Varying an antibody Fv against a TfoX C-terminal domain

The surface this antibody Fv covers is a patch of helices and adjoining loops on a bacterial TfoX C-terminal domain-containing protein. It combines a hydrophobic area of proline, tryptophan and leucine with several arginines and acidic side chains.

Target sequence: MKISDMRGLGPKSSERLSAVGIDTAEKLEEIGAVAAYRLLSDAFPDWVSPNALWGMQAALMEIDWRQLPRELKDQLLDELES

Starting design: VH: QVQLQQSGPRLVRPSQTLSLTCAISGDSVSNEEYAWNWIRQSPSRGLEWLGYTNLDDGWDNDYAVSVKSRITVNPDTSRNQFTLQLNSVTPEDTALYYCARDTEDGALLYWGQGTLVTVSS VL: QSALTQPASVSGSPGQSITISCTGTSSDIGRHIEVSWYQQHPDKAPKVLLYYVNYRASGVSSRFSGSKSGNTASLTISGLQAEDQADYHCSSPADNEWMVFGGGTKLTVL

Structure prediction before any mutation:
Amino acid sequence: MKISDMRGLGPKSSERLSAVGIDTAEKLEEIGAVAAYRLLSDAFPDWVSPNALWGMQAALMEIDWRQLPRELKDQLLDELES
Amino acid sequence: QVQLQQSGPRLVRPSQTLSLTCAISGDSVSNEEYAWNWIRQSPSRGLEWLGYTNLDDGWDNDYAVSVKSRITVNPDTSRNQFTLQLNSVTPEDTALYYCARDTEDGALLYWGQGTLVTVSS
Amino acid sequence: QSALTQPASVSGSPGQSITISCTGTSSDIGRHIEVSWYQQHPDKAPKVLLYYVNYRASGVSSRFSGSKSGNTASLTISGLQAEDQADYHCSSPADNEWMVFGGGTKLTVL
């Protein structure tokens, strides 16, 4: 499944994720949103905001990023800091 | 390039329903990337977020706790607009009402011109 | 009362730095990173300055910066200019609401 076919992700997300070796939904699921966000932040430091983390996690859960549980956001940030 | 144009009555009697409309140009109310918000401003309470509508495999809504029992925000795809309905108004609902579109980062970037609504008993 | 507490007014002279505080609780500012700041001139709609605590909106001067510690977010304006005279509003998600605002701060440039 292409990244651009995932809910809430589009052509720009697909291009950036492909540039860091994540070109399918299955690869994104395997690596996880936090690890992917680290790769994107390293490769594209001027273009990546925390919304990229929310967007990828929500896409893996097939929900809109506005629907992410607040407890999950806390867990993702804790993981990012470790 | 995105513009929000508000319309609606400026005087509403207590116990009636306040209805406001926000017409969109430069974007579509059906754009799944963005939520379409209502905010109001009064001297006593400052800015208050009231609610939004967002197309997300169907129309999703979220509303502020203080108005949740009285509010509805509806999209109108045929006219490319969205509306606020606030039921059973009191003088405490007197405020300057704004519509706004968020960004992908959740901030409110595009705002309507504002509509001062007076609820007079 | 507003969900977030801001000082009613602050003042400064041209060239100085000023800071506006925005204090909430552990269920809003203390828990969420989606803190935003808005500038509002008289008779105008608010205009976003900062989001995610310290990301500047397009076209916003680097004189505007933000920080957050515990339950308090702060907006700092360095090199104060006459056109900075306006109302300033903070916002954050809360556990039970998508978005809550502070009461607003009137900045006077003397």

Every structure and binding outcome described here is a computer prediction, not a measurement. Numbering is sequential along each chain and follows no antibody scheme. Binder residues carry a VH or VL label, and unlabelled residues belong to the target.

In the starting model, CDR-H2 lies against R7 and D64, while CDR-H3 forms a salt bridge with R66 and hydrogen bonds with S49 and N51. The VL loops cover P50, W54, W65 and L77 and reach the charged R70, K73 and D74. Each round mutates the reference, meaning the best design so far, and is judged against it.

1. If VH D56F is made, binding to the target is likely to be much poorer. In CDR-H2, VH D56 forms a salt bridge with R7 while resting against the like-charged D64. Phenylalanine removes both the attraction and the repulsion. The variant cannot be placed reliably on the target, so the lost salt bridge is only a possible cause. The starting design remains the reference.

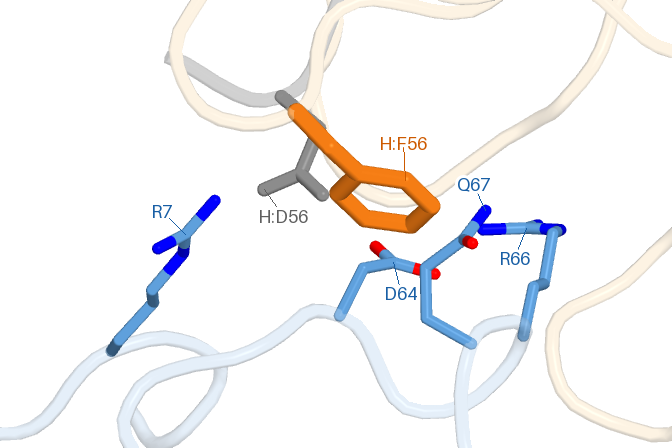
VH D56F is overlaid on the reference pose near R7, D64, R66 and Q67, with the old side chain gray, the new one orange and target residues blue. These views use one predicted model apiece and draw its polar contacts as dashes; the text counts only contacts that most of the models share.

2. Applied to the reference, VL W98Y is predicted to disfavor binding. This CDR-L3 tryptophan lies against W65 and R66. Tyrosine is also aromatic, but its smaller ring may cover them less well, although its position here is uncertain. The tryptophan stays.

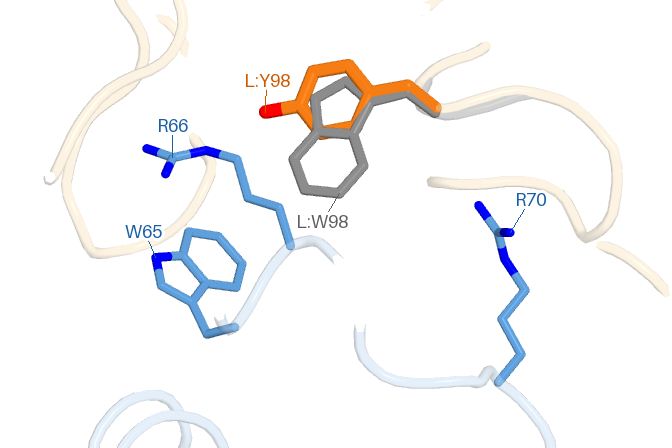
VL W98Y is overlaid on the reference pose beside W65, R66 and R70.

3. If VH G106E/VL Y52R is applied to the binder, binding is expected to go down sharply. VH G106 in CDR-H3 only grazes W65, while VL Y52 in CDR-L2 rests on P50 and hydrogen-bonds to W54. Long, charged side chains plausibly suit these nonpolar neighbors poorly, but no dependable complex emerges and the two effects cannot be separated. Neither mutation is kept.

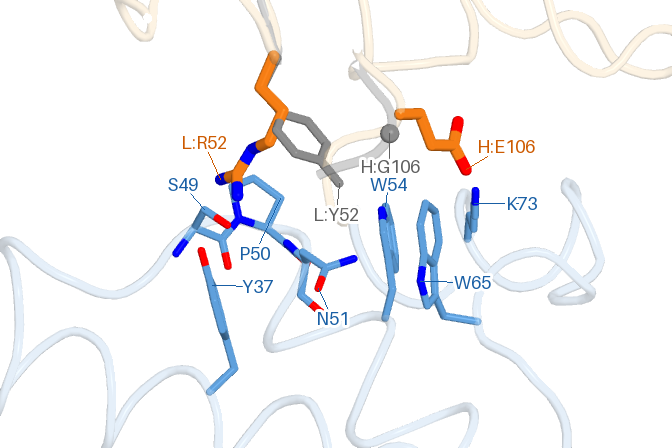
VH G106E/VL Y52R is overlaid on the reference pose around P50, N51, W54 and W65.

4. If VH D57N/VH D60I is made, binding is likely to be much better. Both CDR-H2 aspartates make only marginal contact, VH D57 with R7 and VH D60 with Q67. Afterward, VH N57 hydrogen-bonds to R7 and VH I60 sits against Q67. Exchanging loosely engaged charges for neutral groups that make contact may lower the cost of shedding water, though neither mutation can be credited alone. Both enter the new reference.

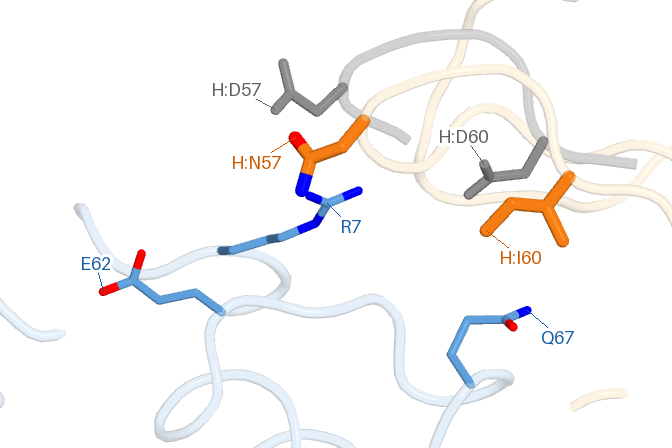
VH D57N/VH D60I is shown with R7, E62 and Q67.

5. Applied to the reference, VH Y52D/VH D102W is predicted to strongly disfavor binding. VH Y52 in CDR-H2 hydrogen-bonds to Q67, and VH D102 in CDR-H3 pairs with the charge of R66. Aspartate probably lacks the tyrosine's reach, and tryptophan cannot form a salt bridge. With no trustworthy pose, either or both could be responsible. The reference is unchanged.

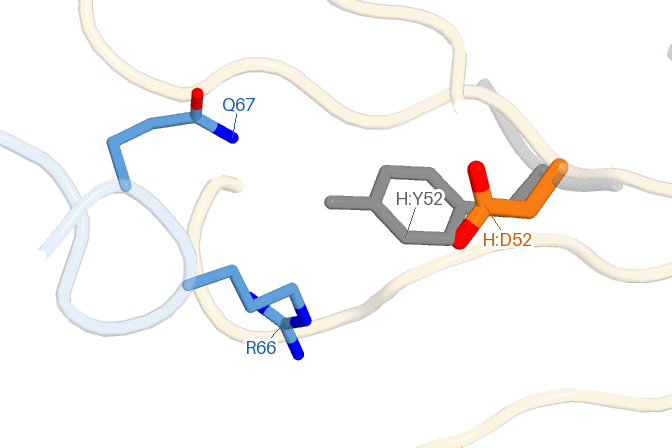
VH Y52D is overlaid on the reference pose next to R66 and Q67.

6. If VH G106D/VL I33L is applied, binding is expected to fall steeply. VL I33 in CDR-L1 nestles among P50, W54 and L77, where leucine offers similar chemistry with different branching. VH G106D adds bulk and charge near W65. The model cannot settle on a binding arrangement, leaving open which mutation matters more. Both are dropped.

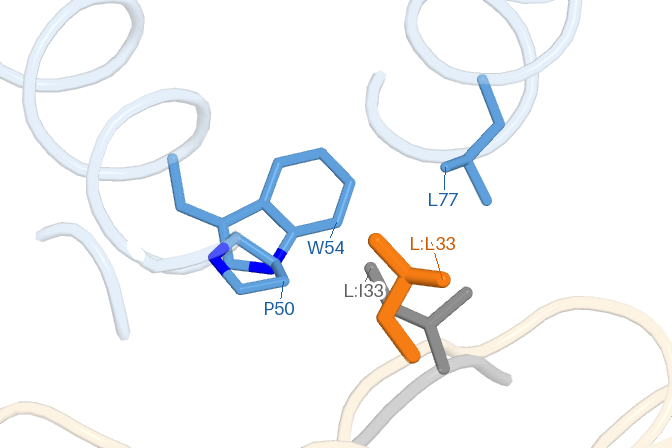
VL I33L is shown with P50, W54 and L77.

7. If VL W98Y is made in the current reference, binding is likely to be much poorer. This time the contacts can be read: tyrosine still meets R66 but loses the tryptophan's packing against W65. This supports the idea that the larger indole ring is needed to span both residues. VL W98 is retained.

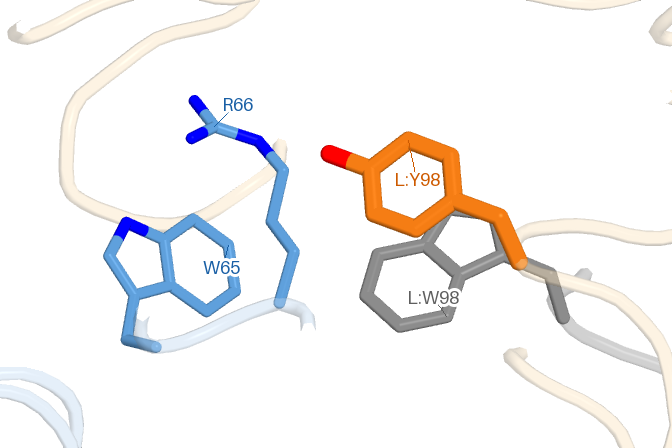
VL W98Y is shown beside W65 and R66.

8. Applied to the reference, VL H32W/VL Y51L is predicted to disfavor binding. In CDR-L1, VL H32 leans on R70, and tryptophan extends that contact to K73. The framework residue VL Y51 brushes S49, whereas leucine makes no consistent contact. VL E34 also gains packing against W54. These mostly added contacts do not explain the decline, and the pair is set aside.

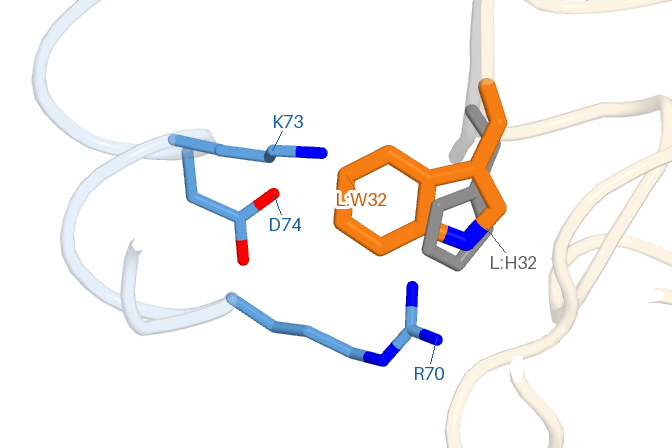
VL H32W is shown with R70, K73 and D74.

9. If VH Y34F is applied to the binder, binding is expected to stay about flat. This CDR-H1 ring only skims R66, with or without its hydroxyl group, which suggests that the hydroxyl contributes little to the interface. The reference keeps its tyrosine.

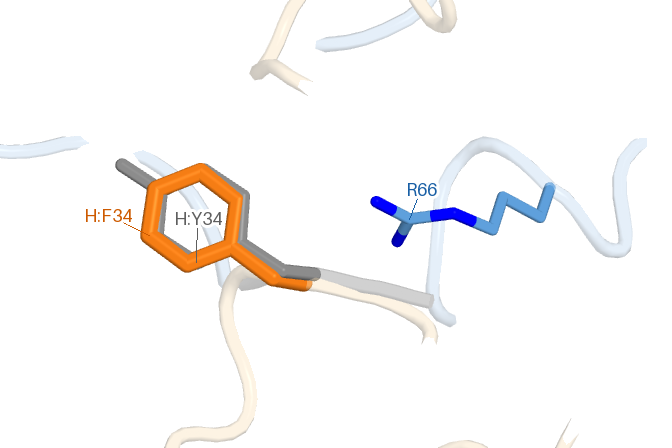
VH Y34F is shown near R66.

10. If VH D56F is made in the current reference, binding is likely to be better. The aspartate's salt bridge to R7 and hydrogen bond to the D64 backbone disappear, but phenylalanine keeps contact with both residues and spreads onto E62 and I63. Nearby, VH N54 gains a hydrogen bond to D64, and VH N57 settles against R7. Only VH D57N/VH D60I distinguishes this variant from that of round 1, so the altered loop appears to accommodate the ring. VH F56 joins the reference.

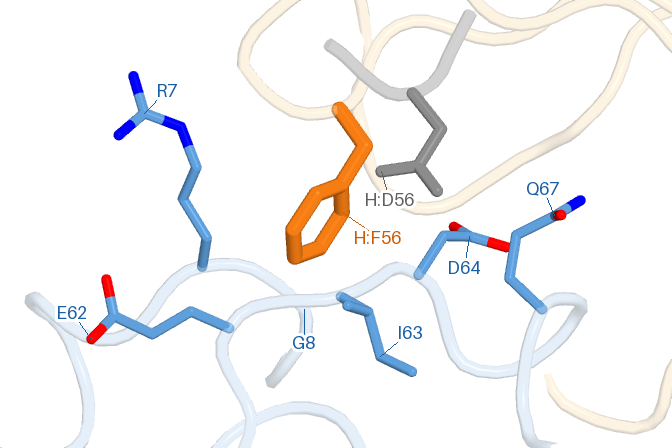
VH D56F is shown with R7, E62, I63 and D64.

11. Applied to the reference, VH F56R is predicted to disfavor binding. Arginine still lies along R7, I63 and D64 and hydrogen-bonds to the I63 backbone, but it leaves E62 and puts positive charge beside R7. VH N57 trades its packing against R7 for a hydrogen bond, VH N54 loses its bond to D64, and VL D95 no longer rests on R70. Repulsion and a looser fit probably outweigh the new bonds. Phenylalanine stays.

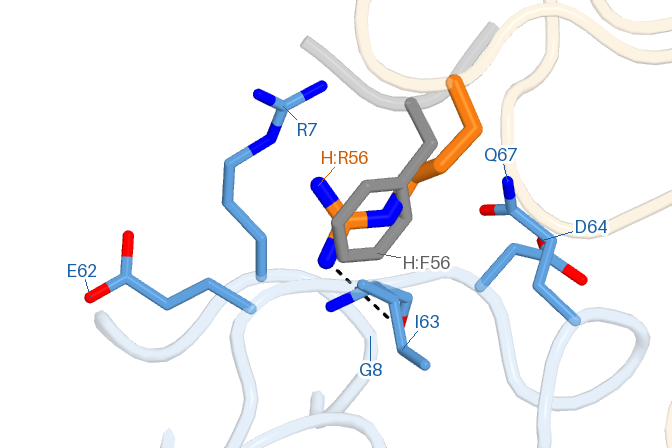
VH F56R is shown among R7, E62, I63 and D64.

12. If VH F56N/VL R31E is applied, binding is expected to go down. Asparagine hydrogen-bonds to R7 and touches D64, but gives up E62 and I63. In CDR-L1, VL R31 lies against R70 and forms salt bridges with E71 and D74, whereas glutamate, presumably repelled by those acids, finds no lasting partner. VH N54 also loses its bond to D64, and VL D95 its packing and backbone hydrogen bond with R70. Either mutation could account for the result, and neither is kept.

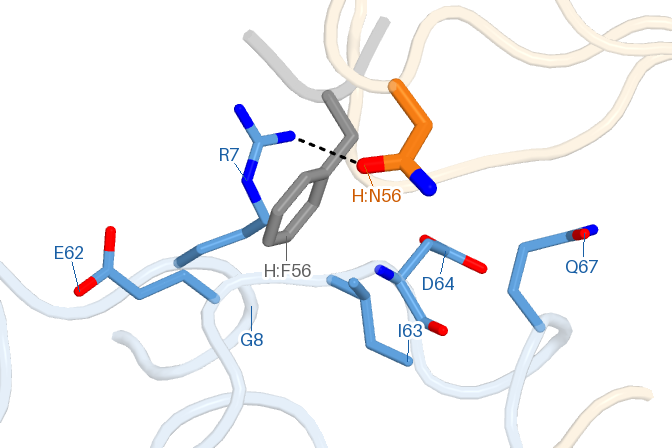
VH F56N is shown near R7, E62, I63 and D64.

13. If VH F56I is made, binding is likely to be much poorer. Isoleucine is hydrophobic too, but its branched shape may be unable to lie across R7, E62, I63 and D64 as the flat ring does. The variant's placement is too uncertain to confirm this. The reference stands.

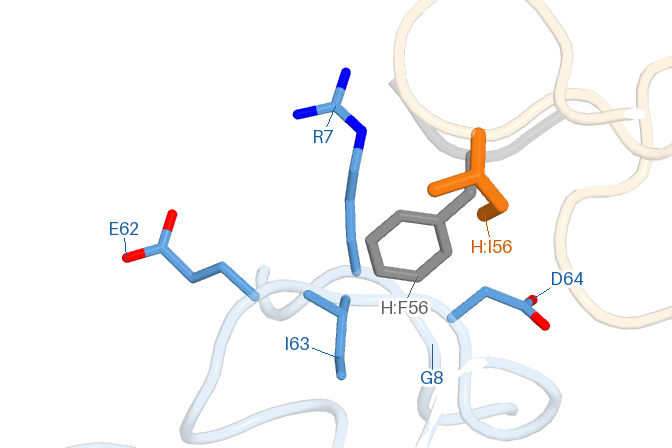
VH F56I is overlaid on the reference pose by R7, E62, I63 and D64.

14. Applied to the reference, VL W98I is predicted to strongly disfavor binding. The broad ring against W65 and R66 gives way to a smaller aliphatic group. No reliable structure shows the new contacts, but together with the tyrosine results, this points to a need for tryptophan's size and flat face. The mutation is discarded.

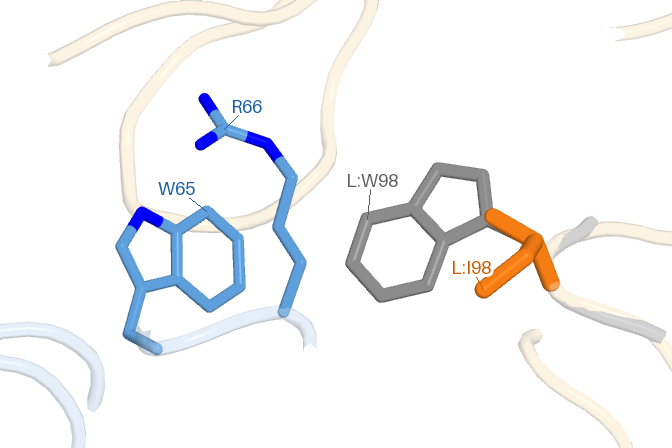
VL W98I is overlaid on the reference pose beside W65 and R66.

15. If VH E33G/VL Y52E is applied, binding is expected to drop sharply. In CDR-H1, VH E33 makes a backbone hydrogen bond to R66, which glycine preserves. In the reference, VL Y52 covers P50 and N51 and hydrogen-bonds to N51 and W54. Glutamate keeps that packing and bonds to S49 and the N51 backbone, but loses W54. The backbone bond from VL D95 to R70 also goes. A charge beside nonpolar P50 may be costly, though glycine could also loosen its loop. Neither is carried forward.

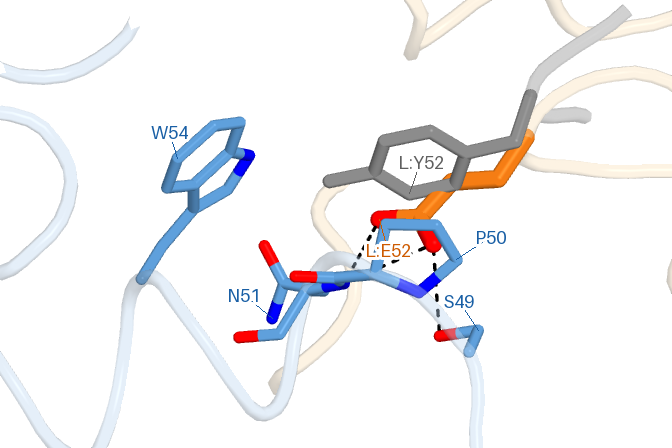
VL Y52E is shown with S49, P50, N51 and W54.

16. If VL Y52L is made, binding is likely to be much poorer. Leucine touches only N51, giving up P50 and the tyrosine's hydrogen bonds. VL E34 gains contact with W65, but VL I33 leaves L77, VH Y52 loses its hydrogen bond to Q67, and VL D95 its backbone bond to R70. Such scattered losses suggest that VL Y52 helps seat the whole Fv. It remains in the reference.

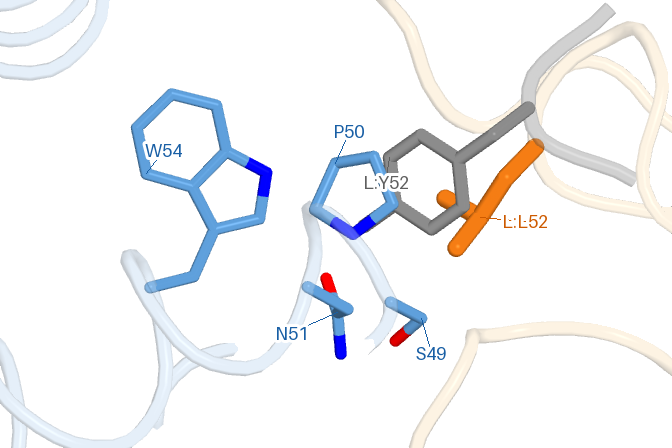
VL Y52L is shown beside S49, P50, N51 and W54.

17. Applied to the reference, VH G106R is predicted to strongly disfavor binding. Glycine makes only glancing contact with W65, and the arginine variant has no well-defined pose. The site may lack room for a side chain, or CDR-H3 may need a backbone shape that glycine allows. Either reading also fits the acidic replacements in rounds 3 and 6. Glycine stays.

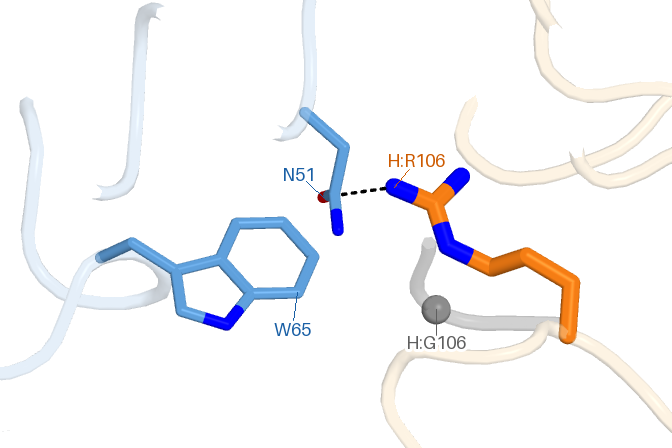
VH G106R is overlaid on the reference pose near N51 and W65.

18. If VL D95E is applied to the binder, binding is expected to go up. In CDR-L3, VL D95 engages R70 through packing, a salt bridge and a backbone hydrogen bond, while the longer glutamate hardly meets it. These losses do not explain the gain. However, R70 acquires a hydrogen bond with VL H32 and a backbone hydrogen bond with VL E97, and VL Y52 extends onto S49, so the benefit may come from neighbors rearranging. VL E95 is kept.

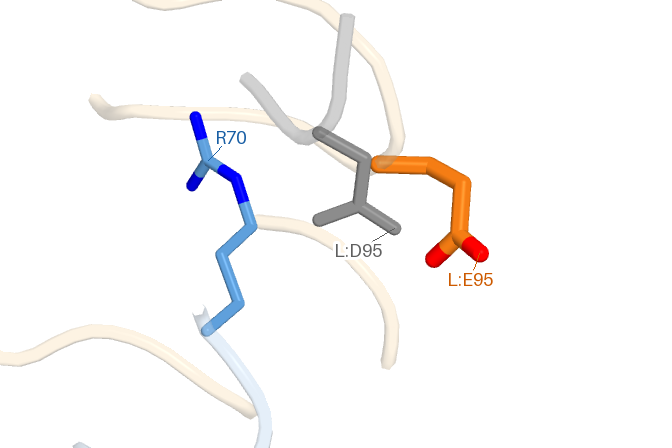
VL D95E is shown with R70.

The best design overall carries VH D56F/VH D57N/VH D60I/VL D95E. It is predicted to bind far better than the start, and its interface is modelled with confidence.

Final design: VH: QVQLQQSGPRLVRPSQTLSLTCAISGDSVSNEEYAWNWIRQSPSRGLEWLGYTNLFNGWINDYAVSVKSRITVNPDTSRNQFTLQLNSVTPEDTALYYCARDTEDGALLYWGQGTLVTVSS VL: QSALTQPASVSGSPGQSITISCTGTSSDIGRHIEVSWYQQHPDKAPKVLLYYVNYRASGVSSRFSGSKSGNTASLTISGLQAEDQADYHCSSPAENEWMVFGGGTKLTVL

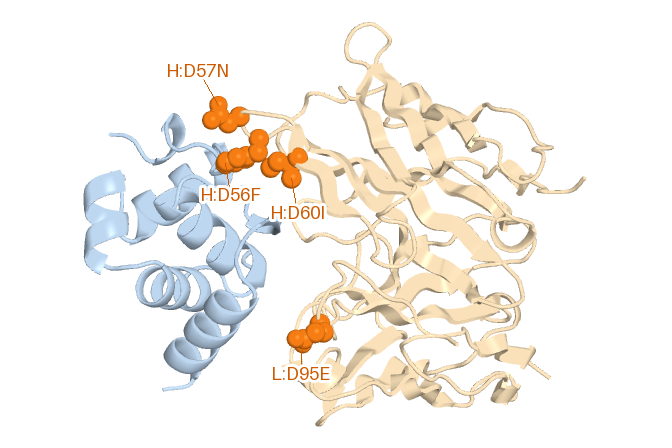
The whole final complex is shown with the target pale blue, the binder pale orange and the side chains that differ from the start as orange spheres.

On this target, the predictions favor particular aromatic side chains: tryptophan at VL 98 against W65 and R66, tyrosine at VL 52 over S49, P50 and N51, and phenylalanine at VH 56 across R7 and E62 to D64. That phenylalanine is favored with VH N57 and VH I60 nearby, and disfavored when both are aspartates. Around R70, the predictions prefer glutamate to aspartate at VL 95, with VL H32, VL A94 and VL E97 supplying the hydrogen bonds.

The favored interface also sets hydrophobic VL I33 against P50, W54 and L77, and matches charges: VH D102 with R66, VH E32 with R7, VL E34 with K73, and VL R31 with E71 and D74. None of these binder residues is mutated alone, so their individual importance is less certain.

The predictions argue against smaller side chains at VL 98, against leucine and probably charged residues at VL 52, against arginine or isoleucine at VH 56, and against replacing VH G106, however little contact that glycine makes.